# Mutating a nanobody against a Methanobacterium DUF1697 domain-containing protein

The target, a DUF1697 domain-containing protein from Methanobacterium: MTTYISMVRGINVGSKRIKMADLRDIYTFLGFKPVKTYIQSGNVIFKSNIDDPDELGQRIAQKIFETYNYHVEIVIRTMEELKTVVQSCPFGNKEVEYLHVTFLSAIPGGDRVRSIDMENINGIKSTEEFKLLSKEIYLYLPEGYGRTKLNNNFFEKKLGLNATTRNWKTVNKLLEIAESL

The starting nanobody, numbered sequentially along the chain: QVQLVESGGGLVQAGGSLRLSCAASGRTLDDYSVGWFRQAPGKEREIVGAINASGVIKYYADSVRGRVTISRDYAQNTVYLQMNSLKPEDTAVYYCAASGGSDSFESLLSGDPDYWGQGTQVTVSS

All structures and binding changes described here are computational predictions, not experimental observations.

## Trial 1: I57G

After I57G, the binder showed a large loss in predicted affinity relative to the starting design, which served as the first baseline. In CDR2, I57 had rested against the target's helical residues D25, I26 and F29. With glycine there, the binder could not be placed reliably on the target. Glycine has no side chain and loosens the backbone, so it probably left a hydrophobic patch uncovered.

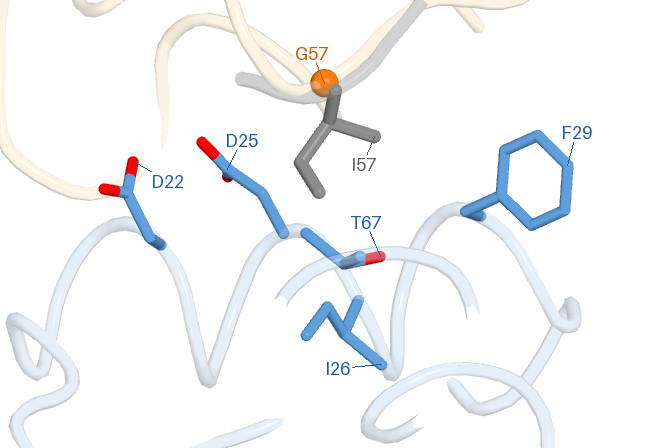
I57G overlaid on the earlier pose near target D25, I26 and F29, with the old side chain gray, the new residue orange and target residues blue. The close-ups each come from a single predicted structure, whose polar contacts are dashed; only those that persist from model to model count as bonds in the text.

## Trial 2: P113A

For P113A, predicted binding went down. Neither proline nor alanine at this CDR3 position kept a steady hold on the target, so the contacts don't explain the drop. Proline restricts the backbone and may have helped shape the loop.

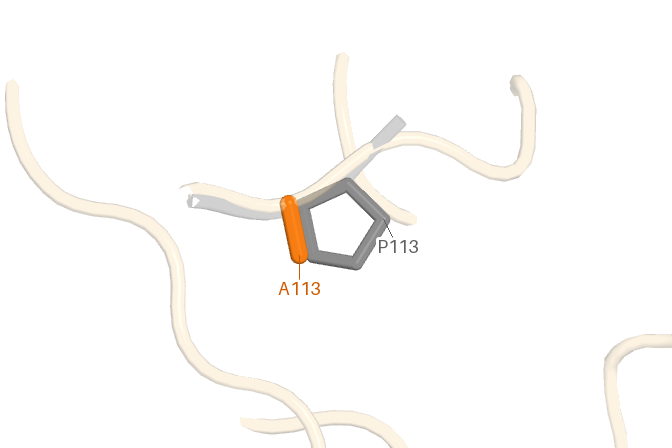
P113A, with no target residue close enough to be drawn.

## Trial 3: N52D

The sequence containing N52D was predicted to bind far more loosely. N52, in CDR2, had hydrogen-bonded to target D22 and D25 while lying against D25, whereas the mutant had no dependable binding pose. Asparagine's amide can donate hydrogen bonds to carboxylates. Aspartate is nearly the same shape but normally cannot, and its negative charge probably repelled the acidic pair.

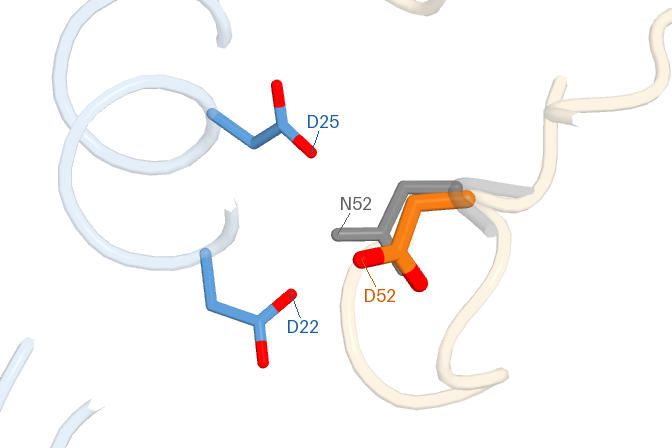
N52D overlaid on the earlier pose, beside target D22 and D25.

## Trial 4: S54N

S54N cost the binder a great deal of predicted affinity. The CDR2 serine had formed a hydrogen bond with target D22, and with asparagine the binding arrangement became uncertain. Asparagine can donate hydrogen bonds too, so the likely problem was geometry: a short hydroxyl may fit where a longer amide does not.

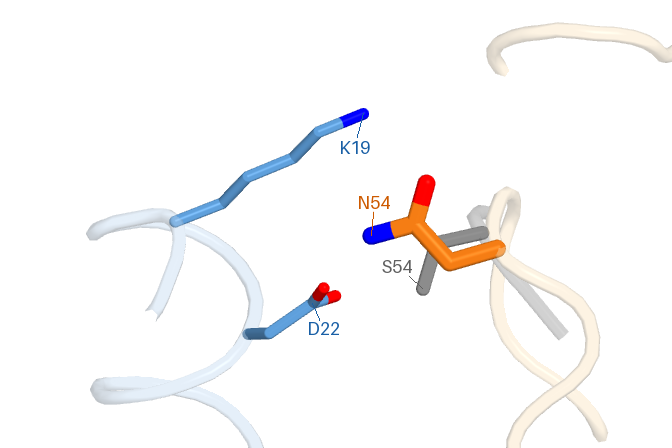
S54N overlaid on the earlier pose, near target K19 and D22.

## Trial 5: Y59W

With Y59W, predicted binding moved upward, and this became the baseline. Both the old tyrosine and the new tryptophan in CDR2 leaned on target F29. Since the partner was the same, the gain plausibly came from the larger indole ring covering more of the phenylalanine.

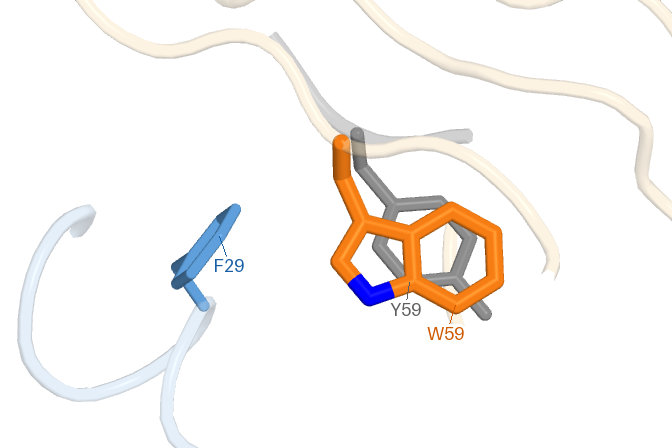
Y59W beside target F29.

## Trial 6: E106S

Adding E106S gave a sequence predicted to bind more tightly, and it joined W59 in the baseline. In CDR3, E106 had pressed against target T28 and K33, while serine only grazed them. Less contact does not by itself explain a gain. The glutamate had shown no salt bridge with K33, though, so it may have crowded its neighbors or shed water without enough in return.

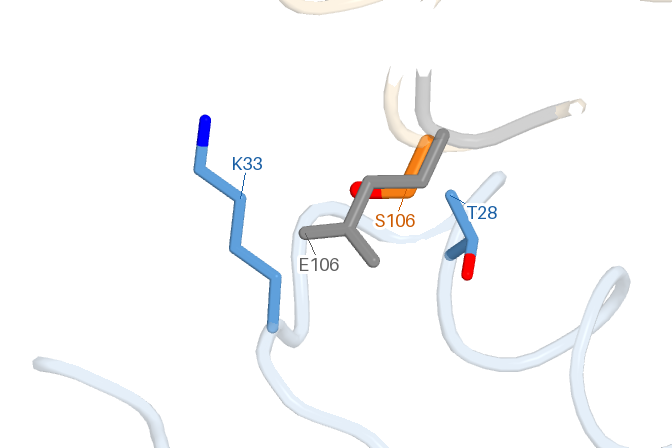
E106S near target T28 and K33.

## Trial 7: L109Y

After L109Y, predicted affinity fell far below the baseline. In the baseline, L109 of CDR3 sat against target T28, and tyrosine did the same, so the contacts leave the loss unexplained. A long, rigid ring may have fitted poorly in a space suited to a branched aliphatic side chain.

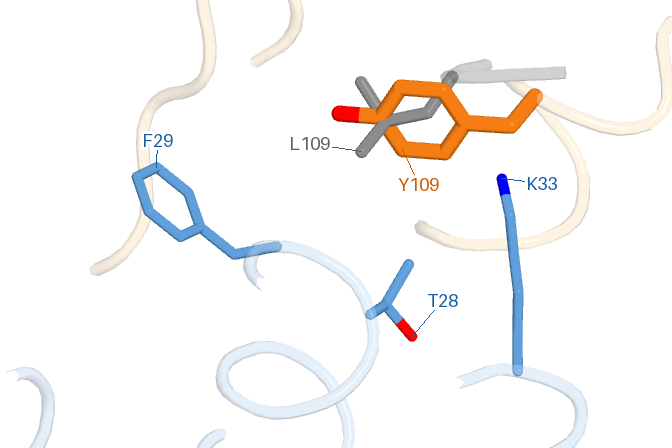
L109Y near target T28, F29 and K33.

## Trial 8: I57T

For I57T, modelled binding dropped sharply. Isoleucine's contacts with target D25, I26 and F29 gave way to a complex with no trustworthy pose. Threonine keeps the branching near the backbone but is smaller and polar, which suggests that branching alone could not replace the hydrophobic bulk.

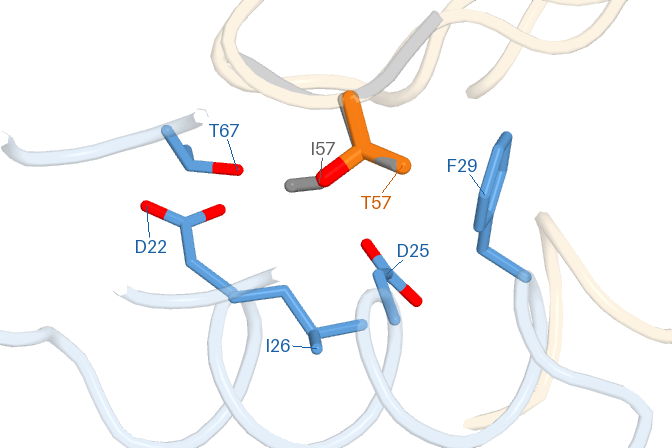
I57T near target D25, I26 and F29.

## Trial 9: W59D

The W59D sequence was expected to bind much more loosely. Tryptophan had covered target F29, and with aspartate the binder's position could no longer be pinned down. A small, charged group offers little to a phenyl ring. Together with the tyrosine result, this pointed to a need for broad aromatic surface here.

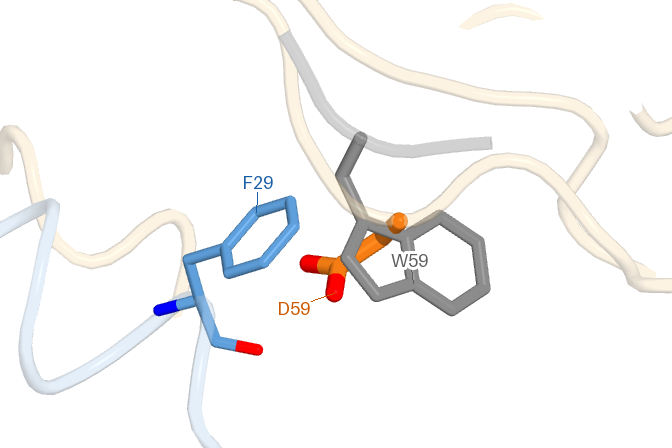
W59D overlaid on the earlier pose, beside target F29.

## Trial 10: F105R

F105R brought a large loss in predicted affinity. In the baseline, this CDR3 phenylalanine lay across target D25, T28 and F29. Arginine made no lasting contact, even though the acidic D25 might have seemed a natural partner.

New contacts appeared elsewhere: binder N52 met target F29, binder I57 met target D22, and binder K58 made a backbone hydrogen bond with target K63. These suggest that the nanobody shifted once it lost an aromatic anchor, and they did not make up for the loss.

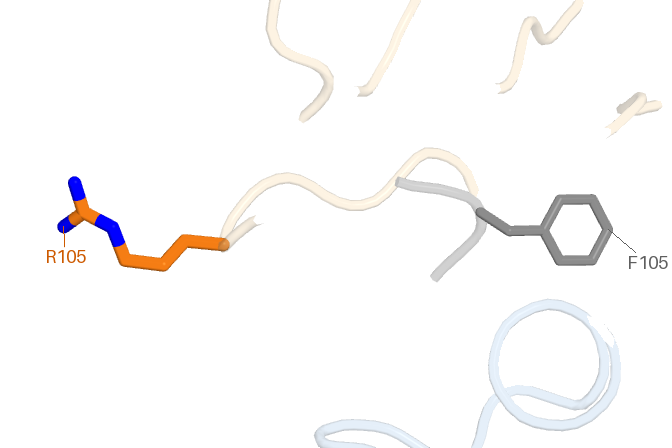
F105R with the old binder overlaid on the new pose and no target residue close enough to be drawn.

## Trial 11: S110T

With S110T, predicted binding stayed about level, and serine was kept. The baseline's S110, in CDR3, hydrogen-bonded to K33 on a target strand, while threonine only brushed that lysine. The hydrogen bond therefore seemed to contribute little.

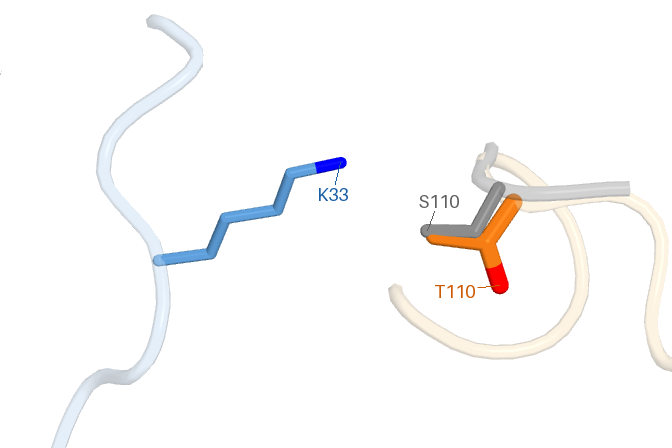
S110T beside target K33.

## Trial 12: I57Q

The sequence containing I57Q was predicted to bind far more weakly. Where isoleucine had nestled against target D25, I26 and F29, glutamine left the pose unresolved. It has the length that glycine and threonine lack, but ends in a polar amide. All three results fit a site that needs both bulk and hydrophobicity.

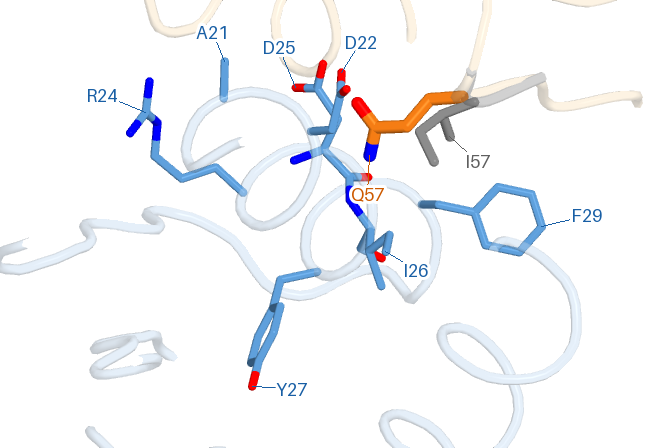
I57Q overlaid on the earlier pose, near target residues including D22, D25, I26 and F29.

## Trial 13: S110D

After S110D, predicted affinity was roughly at parity with the baseline, so serine stayed. Aspartate replaced the hydrogen bond to target K33 with a salt bridge. That looks like an upgrade, but pairing charges often gains little because both must give up contact with water. As with threonine, the way this position met K33 seemed to matter little.

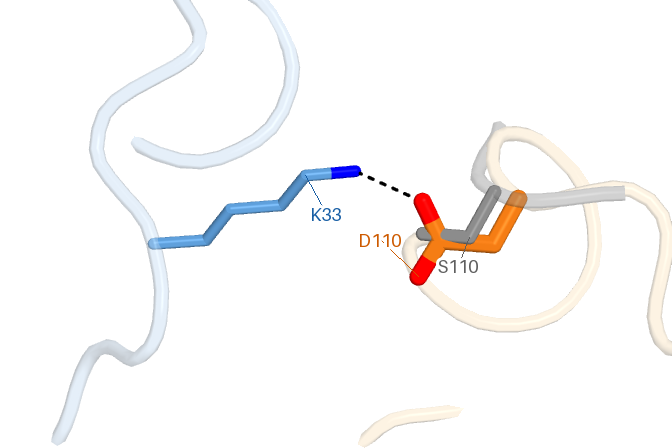
S110D beside target K33.

## Trial 14: L109A

For L109A, predicted binding fell steeply. Leucine had touched target T28, and trimming it to alanine left no convincing pose. With both a larger and a smaller replacement faring badly, leucine probably supplied a close fit, either against the target or within CDR3 itself.

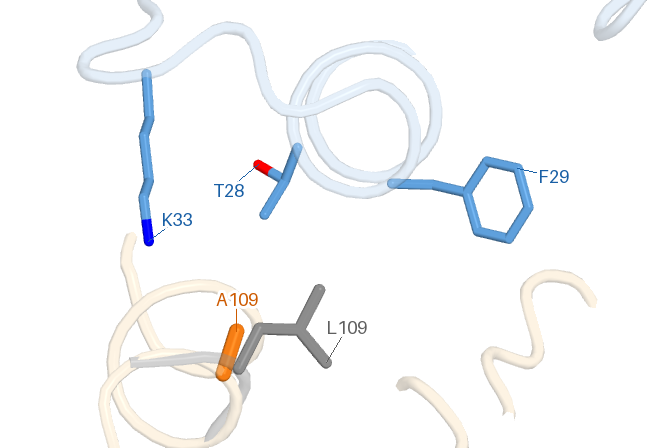
L109A near target T28, F29 and K33.

## Trial 15: S102Y

The S102Y sequence was predicted to bind more tightly and became the baseline. S102, in CDR3, had made no persistent contact with the target. Tyrosine reached target R24 and K36 and hydrogen-bonded to the backbone of T37, extending the interface along a strand. The gain likely came from its ring lying against the long arginine and lysine side chains while its hydroxyl found a polar partner.

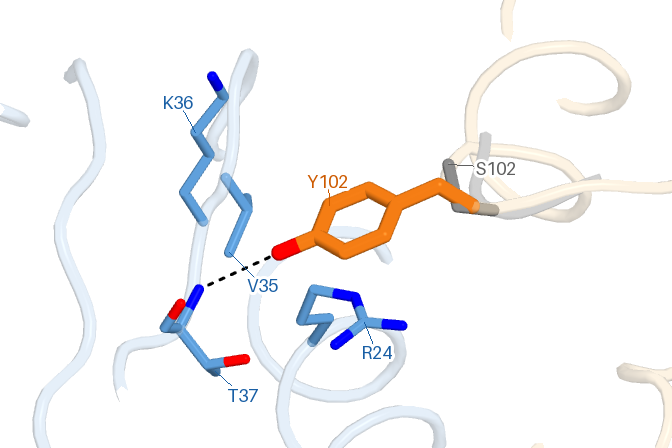
S102Y near target R24, V35, K36 and T37.

## The final design

The best design carried Y59W, E106S and S102Y. It had a confidently modelled interface and was predicted to bind far better than the starting nanobody.

Its sequence: QVQLVESGGGLVQAGGSLRLSCAASGRTLDDYSVGWFRQAPGKEREIVGAINASGVIKWYADSVRGRVTISRDYAQNTVYLQMNSLKPEDTAVYYCAASGGYDSFSSLLSGDPDYWGQGTQVTVSS

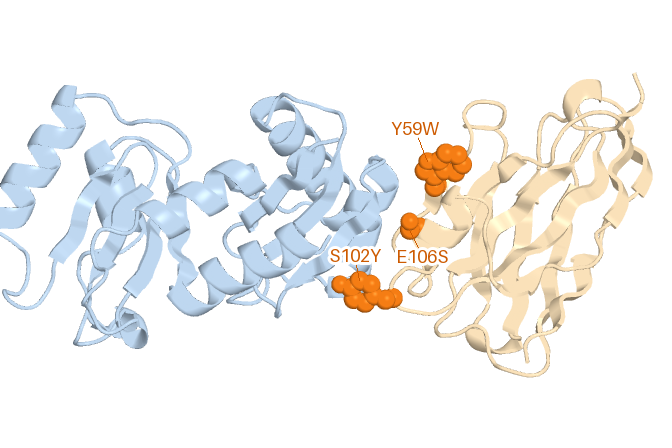
The final complex, with the target pale blue, the binder pale orange and the side chains that differ from the start as orange spheres.

## What this target wants from a binder

The predictions favor hydrophobic coverage of the target helix around D25, I26, T28 and F29. On the binder, that means isoleucine at 57, a large aromatic at 59 (tryptophan over tyrosine) and phenylalanine at 105. Glycine, polar and charged replacements all fared badly where tried at these positions. Leucine was also preferred at 109, over both alanine and tyrosine.

For the target's acidic D22 and D25, the predictions favor neutral hydrogen-bond donors of the right reach, namely binder N52 and S54. Avoid a negative charge at 52 or a longer amide at 54. Binder V56 also rested against D22, but was never varied.

Toward the target's strands, the predictions favor tyrosine at binder position 102, reaching K36, the T37 backbone and the neighboring helical R24. Near target K33, serine was preferred to glutamate at 106, while 110 tolerated serine, threonine or aspartate, with no predicted reward for a salt bridge. Binder P113 is best kept, even though it made no steady contact with the target.